A minibinder for a DUF7336 domain-containing protein

The starting design was a 72-residue helical minibinder set against a DUF7336 domain-containing protein from Eubacteriales.

Target sequence: MKVYVITSGEYSDYCIRTVALSREKAELICAMLNSEKRYYCDVATIEEYDTDELQCDANEDVGLCYEAAFNYKTLKNIYFDEPFYSFARNEIKREISGHGYEILIAATFPKDMPQEKARKIMKDRVSKWKAEQEGL

Starting design: QSLVEIMIEQVSKIKSPMMQLILLSEILDDVRSIEDMEKILEATIKVGKDNGVKASGEIKRIERRIERKKAS

Folding the sequences together gives this model.
Amino acid sequence: MKVYVITSGEYSDYCIRTVALSREKAELICAMLNSEKRYYCDVATIEEYDTDELQCDANEDVGLCYEAAFNYKTLKNIYFDEPFYSFARNEIKREISGHGYEILIAATFPKDMPQEKARKIMKDRVSKWKAEQEGL
Amino acid sequence: QSLVEIMIEQVSKIKSPMMQLILLSEILDDVRSIEDMEKILEATIKVGKDNGVKASGEIKRIERRIERKKAS
Repeated sequence: MKVYVITSGEYSDYCIRTVALSREKAELICAMLNSEKRYYCDVATIEEYDTDELQCDANEDVGLCYEAAFNYKTLKNIYFDEPFYSFARNEIKREISGHGYEILIAATFPKDMPQEKARKIMKDRVSKWKAEQEGL
Repeated sequence: QSLVEIMIEQVSKIKSPMMQLILLSEILDDVRSIEDMEKILEATIKVGKDNGVKASGEIKRIERRIERKKAS
């Protein structure tokens, strides 16, 4: 079965707008999103996926995604949530919260990677990313 | 019918419960209001319940997003 994902933006601005089960519906929704009233500067486009070929165990584009937050200044872990199945993600950013600046990271790993290994890799990426932001 | 409700309806027609959970998680990244996040949460719980699939990570992610939105 085919699924049609309507997206907009590129790179850091990339986002999924909606999902459709037929190309005809996807094109109709895409036209709605591209109307003048949906002004977000980026044009909505359609991406096609075959859901019958998307199996979490066999599809390398689907894995276990971990999301975590760290204090920007101290690098202490604020939370490290249970993983969820996701398409590949690799995202790290600084965000302001009521508790000061945080580093948010989301990363997808192979389903057979030990969780402790995935968590260690994510902590190392956060440390490296912070050093890069500070010119170190 | 809101855009989020349209998207949830389309996802519910997908054969694979795992793909439903994955796509609901992708929709979550595009929503801003607590109301829309709660609709996605309800749909995610329903997928898990109807198919006997553990969706604890997916549910926790949505609950985290709602919690942080309320705190901002």

The binder's first helix lay along target residues 17 to 21. Its second helix placed Met18, Met19, Ile22 and Leu23 against a largely nonpolar target surface that included Val19, Leu54, Tyr85 and Phe87, while binder Glu26 and Asp29 paired with target Arg89. The fourth helix presented arginines to target Glu67, Asp81 and Glu102. All structures and binding effects here are model predictions, and experiments might show otherwise.

1. With serine 25 changed to aspartate and aspartate 30 to glutamate, predicted affinity was much lower. Binder Ser25 had rested against target Phe84, and binder Asp30 had hydrogen-bonded to the target's Ile16 backbone. The variant could not be placed reliably, so neither substitution could be singled out. The starting design remained the working design.

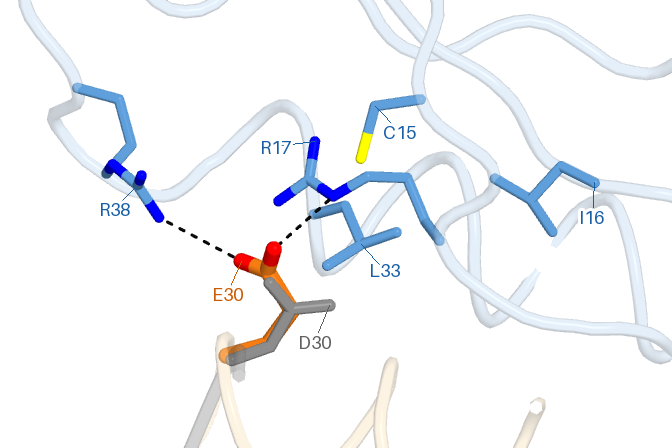
Aspartate 30 to glutamate near target Cys15, Ile16 and Arg17, with the old side chain gray, the new one orange and target residues blue. Here and below, any dashes link polar atoms that lie close in one sampled model; a bond that most other predictions lack is treated as absent in the text.

2. Changing leucine 23 to valine, glutamate 26 to arginine, arginine 61 to lysine and arginine 68 to leucine was likely detrimental to binding. Binder Val23 still reached target Val19, but the other substituted positions gave up salt bridges to target Arg89, Glu67 and Glu102. Binder Asp29 also parted from target Arg89. Poorer charge pairing was a plausible cause.

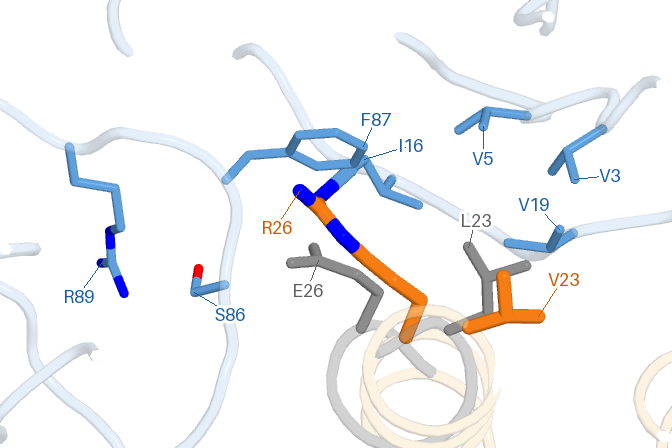
Glutamate 26 to arginine and leucine 23 to valine, with target Ile16, Val19, Phe87 and Arg89.

3. After isoleucine 14 became threonine and glycine 57 became aspartate, the binder was predicted to hold on far more loosely than the working design. No dependable complex emerged. Binder Ile14 had contacted target Met1, and binder Gly57 had skimmed target Glu82, where an added carboxylate might have been repelled.

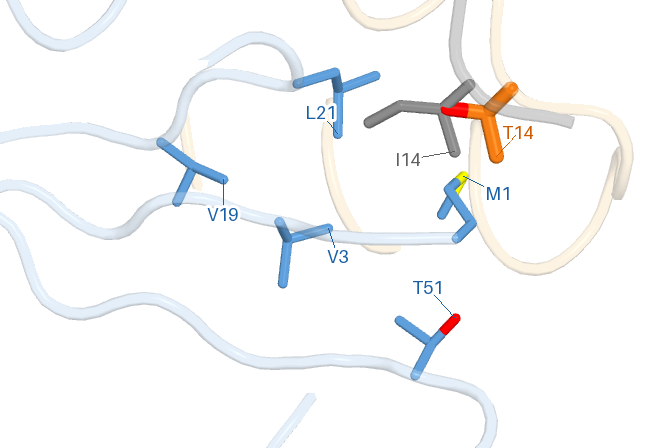
Isoleucine 14 to threonine, with target Met1, Val19, Leu21 and Thr51.

4. Once glutamate 58 was changed to serine and serine 72 to arginine, predicted affinity was higher. Binder Ser58 only grazed target Phe84 and lacked the glutamate's hydrogen bond to the target's Tyr85 backbone. Binder Arg72 found no lasting partner, though binder Lys60 now met target Asp81. The contacts hardly explained the gain, but a more positive binder may have suited this acidic region. This became the working design.

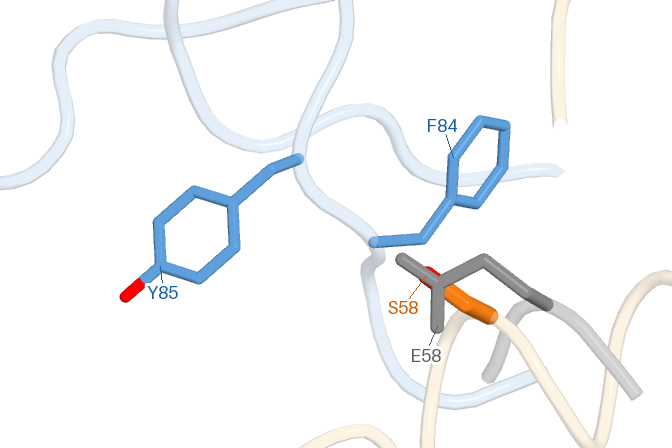
Glutamate 58 to serine beside target Phe84 and Tyr85.

5. Changing glutamate 26 to glutamine and serine 58 to tyrosine was expected to harm binding. Binder Tyr58 lay against target Phe84 and restored the hydrogen bond to the Tyr85 backbone. Binder Gln26 contacted target Ile16 and Phe87 but lost the salt bridge to Arg89, and binder Arg65 came close to that same positive residue. In this setting, the electrostatic costs may have outweighed the new contacts.

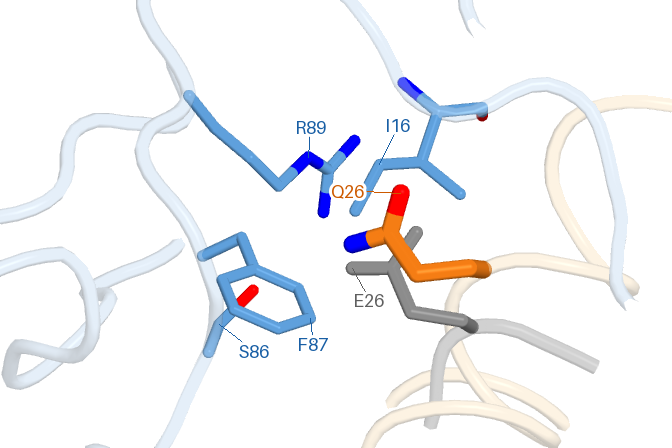
Glutamate 26 to glutamine, with target Ile16, Phe87 and Arg89.

6. With methionine 18 changed to glutamine, arginine 32 to aspartate and glycine 57 to proline, the modelled hold on the target was far looser. Binder Gln18 kept the contact with target Tyr85, and binder Pro57 settled against target Glu82 and Phe84. The binder's Ser56 lost its hydrogen bond to target Glu82, and its Asp29 approached target Glu67. Position 32 had no stable partner before or after, so any effect of its charge reversal was presumably indirect.

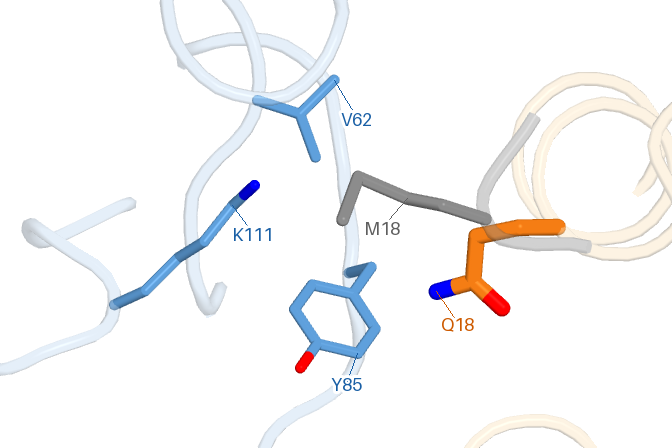
Methionine 18 to glutamine near target Val62, Tyr85 and Lys111.

7. Once isoleucine 14 was changed to proline, methionine 18 to glutamine and lysine 60 to glutamine, computed affinity was lower. Binder Gln18 stayed against target Tyr85, and binder Gln60 gained a hydrogen bond to the target's Glu82 backbone. However, binder Pro14 lost the isoleucine's contacts with target Met1 and Thr51, the binder shifted, and its Ile22 left target Val62. The lost nonpolar packing may have counted for more.

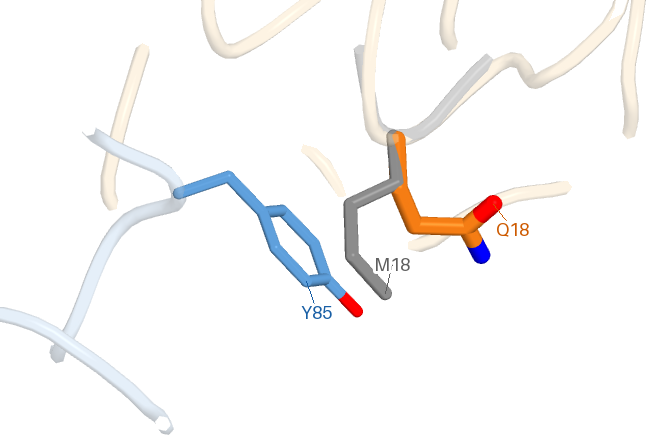
Methionine 18 to glutamine beside target Tyr85, with the old binder laid onto the new pose.

8. Changing arginine 61 to tyrosine and arginine 68 to alanine was predicted to be very detrimental. Binder Tyr61 still contacted target Glu67 and Phe84 and hydrogen-bonded to Arg89, but could not replace the salt bridge to Glu67. Binder Ala68 reached neither target Tyr79 nor Glu102, and binder Asp29 lost its pairing with target Arg89. Long, positive side chains appeared to suit this face better.

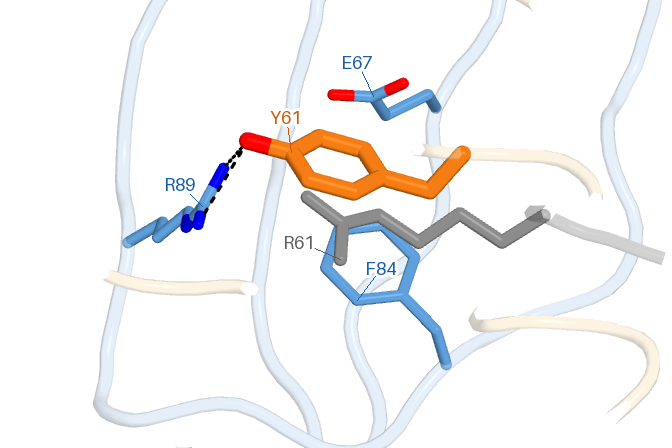
Arginine 61 to tyrosine, with target Glu67, Phe84 and Arg89.

9. After serine 56 became aspartate and arginines 64 and 68 became glutamate, the binder was expected to hold on far more loosely. The original side chains had bonded to target Glu82, Asp81 and Glu102, respectively. Each substitution thus put an acid where an acid had been the partner, which probably explained why no convincing binding mode was found.

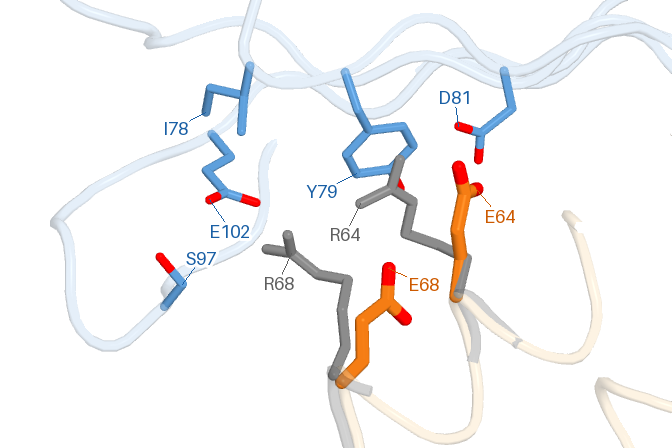
Arginines 64 and 68 to glutamate near target Tyr79, Asp81 and Glu102, with the variant laid onto the earlier design's pose.

10. With isoleucine 14 changed to alanine and lysine 60 to valine, predicted affinity fell. Binder Ala14, like the proline before it, lost touch with target Met1 and Thr51. Binder Val60 lay against target Asp81 and Glu82 but offered them no complementary charge. Either change could have been responsible.

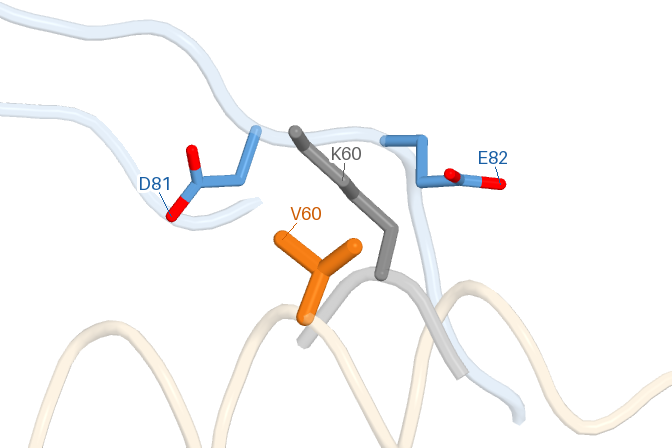
Lysine 60 to valine beside target Asp81 and Glu82.

11. Changing methionine 18 to glutamine, glycine 57 to proline and serine 58 to tyrosine was likely beneficial for binding. Binder Gln18 moved from target Tyr85 to Cys56, and binder Pro57 met target Glu82. Binder Tyr58 lay against target Phe84 and hydrogen-bonded to the Tyr85 backbone. The binder's Ser25 and Arg68 gained hydrogen bonds to target Arg89 and Tyr79, though its Ser56 lost the one to Glu82.

All three substitutions had appeared in weaker variants, so context evidently mattered. This one differed from variant 6 only in keeping Arg32 and adding Tyr58, and it became the working design.

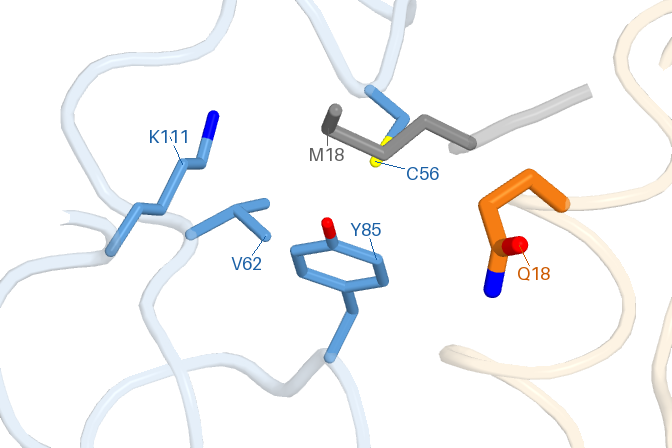
Methionine 18 to glutamine among target Cys56, Val62, Tyr85 and Lys111.

12. After serine 16 became aspartate, methionine 19 threonine, serine 25 asparagine and glutamate 26 glutamine, the binder was predicted to hold on more tightly. Binder Thr19 added hydrogen bonds to the target backbone at Leu54 and Cys56, where methionine had offered only packing. Binder Gln26 traded the salt bridge for hydrogen bonds to target Arg89 and the Ile16 backbone. Binder Asp16 met target Gln55, albeit near the like-charged Asp57, while binder Asn25 lost the serine's bonds to target Arg89.

The new backbone bonds may have driven the gain, although no substitution was tested alone. All four were carried into the working design.

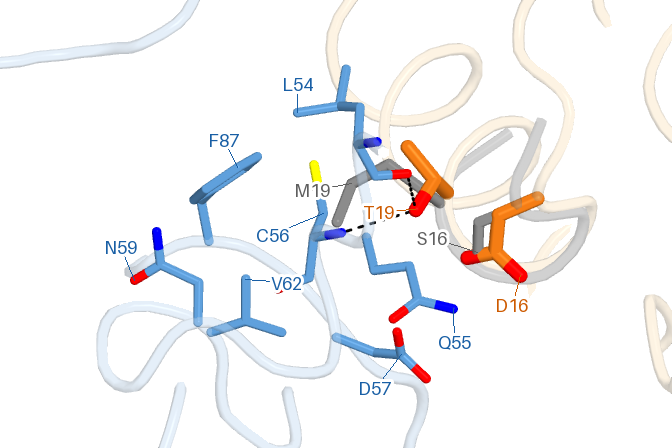
Methionine 19 to threonine and serine 16 to aspartate, with target Leu54, Gln55, Cys56 and Asp57.

13. Once isoleucine 27 was changed to proline, proline 57 to aspartate and arginine 68 to glutamate, predicted affinity was much lower. The complex could not be modelled with confidence. Proline may have disrupted the binder's second helix, while the acids replaced residues that had contacted target Glu82, Phe84, Tyr79 and Leu104, bringing negative charge to an already acidic region.

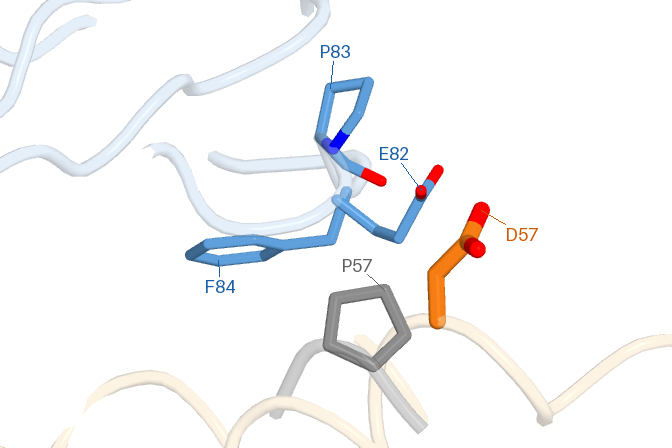
Proline 57 to aspartate beside target Glu82, Pro83 and Phe84.

14. Changing leucine 3 to proline and arginine 32 to asparagine was expected to impair binding severely. In the working design, binder Leu3 nestled against target Ile29, Met32 and Leu33. Proline lost those contacts, the binder shifted, and its Ile6 and Met7 also left target Ile29, suggesting that the first helix had lost an anchor. Binder Asn32 gave up the arginine's faint contact with target Arg38 and Tyr39.

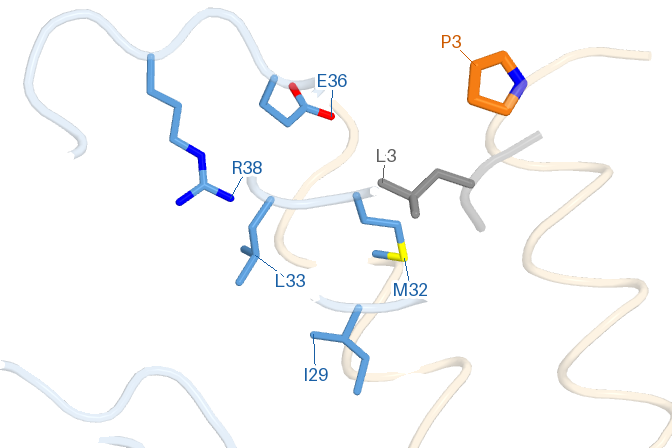
Leucine 3 to proline near target Ile29, Met32 and Leu33.

15. After leucine 23 became phenylalanine, tyrosine 58 arginine and arginine 64 leucine, the computed grip was far looser than the working design's. No trustworthy placement was obtained. Phenylalanine may have crowded target Val19, while the other substitutions removed the aromatic ring against target Phe84 and the charge paired with target Asp81.

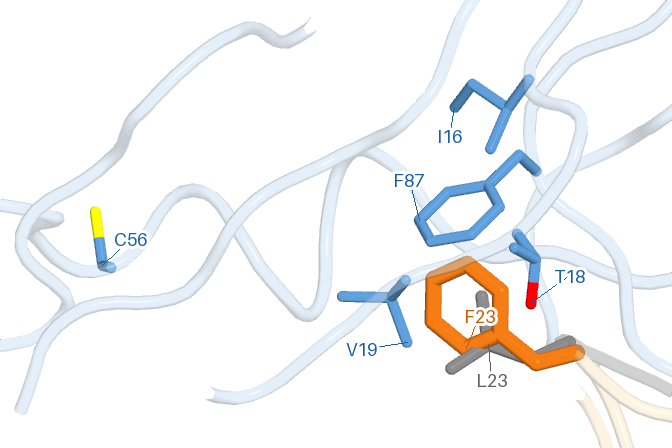
Leucine 23 to phenylalanine, with target Ile16, Val19, Cys56 and Phe87.

16. With aspartate 16 changed to glutamate and leucine 23 to glycine, predicted affinity dropped sharply. Binder Glu16 left target Gln55 and only brushed Cys56, and binder Thr19 lost its bond to the target's Cys56 backbone. Binder Gly23 had no side chain to offer target Val19, and its flexibility may also have loosened the helix.

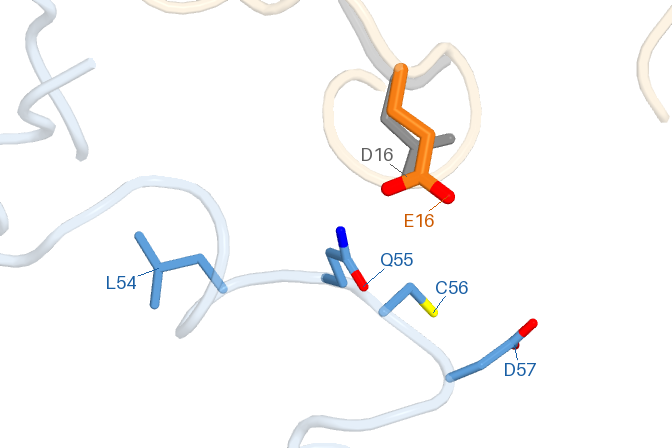
Aspartate 16 to glutamate along target Leu54, Gln55, Cys56 and Asp57.

17. Changing leucine 3 to valine, lysine 60 to glutamate and arginine 61 to glutamine was likely detrimental to binding. Binder Val3 kept the leucine's partners, so charge seemed the likelier cause. Binder Glu60 sat near the like-charged target Asp81, and binder Gln61 made a hydrogen bond to target Glu67 in place of a salt bridge. Binder Gln26 also lost its bond to target Arg89.

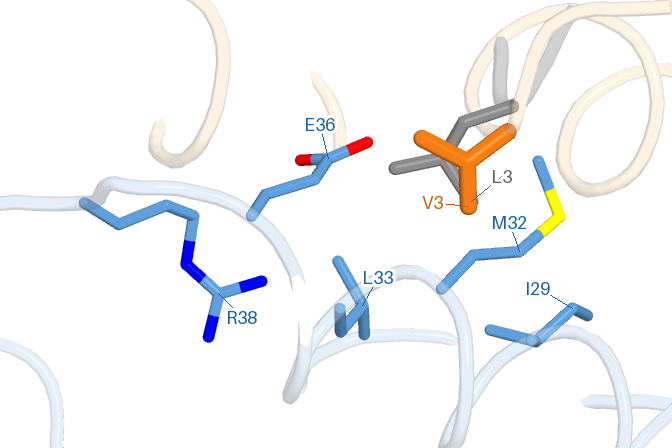
Leucine 3 to valine near target Ile29, Met32 and Leu33.

18. After glutamine 26 reverted to glutamate and arginine 32 became glutamate, the binder was predicted to hold on far more loosely. Binder Glu26 regained the salt bridge to target Arg89 but lost the bond to the Ile16 backbone. Binder Glu32 had no lasting partner, and binder Leu3 came away from target Ile29, Met32 and Leu33. Every variant replacing Arg32 had fared much worse, though always with other changes, and its own contacts did not explain why.

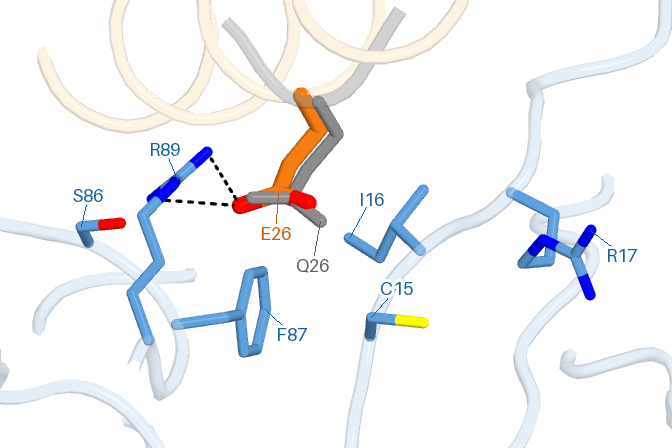
Glutamine 26 to glutamate, with target Ile16, Phe87 and Arg89.

The best design was variant 12, with a confidently modelled interface and predicted binding far better than the start's. It carried the substitutions to Asp16, Gln18, Thr19, Asn25, Gln26, Pro57, Tyr58 and Arg72.

Final design: QSLVEIMIEQVSKIKDPQTQLILLNQILDDVRSIEDMEKILEATIKVGKDNGVKASPYIKRIERRIERKKAR

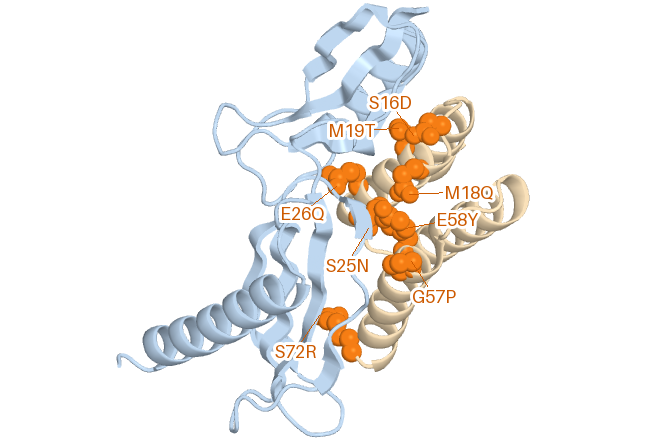
The whole final complex, with the target pale blue, the binder pale orange and side chains that differ from the start as orange spheres.

The predictions favored nonpolar side chains at binder positions 3, 6 and 7 around target Ile29, isoleucine at 14 and leucine at 23 against target Val19, and isoleucine at 22 against target Tyr85 and Phe87. Nearby, they favored polar groups able to reach the target's backbone, namely binder Thr19 at Leu54 and Cys56 and binder Gln26 at Ile16. The binder's Asp29 and Asp30 supplied negative charge to the target's arginines. On the fourth helix, the preferred arrangement was Pro57 and Tyr58 against target Phe84, followed by arginines at 61, 64 and 68 facing target Glu67, Asp81 and Tyr79.

Since substitutions always came in groups, these preferences remain inferences. The predictions argued against adding acids to the binder at 56, 57, 60, 64 or 68, replacing its Arg32, shrinking its Ile14, resizing its Leu23, or putting proline at its positions 3 or 27.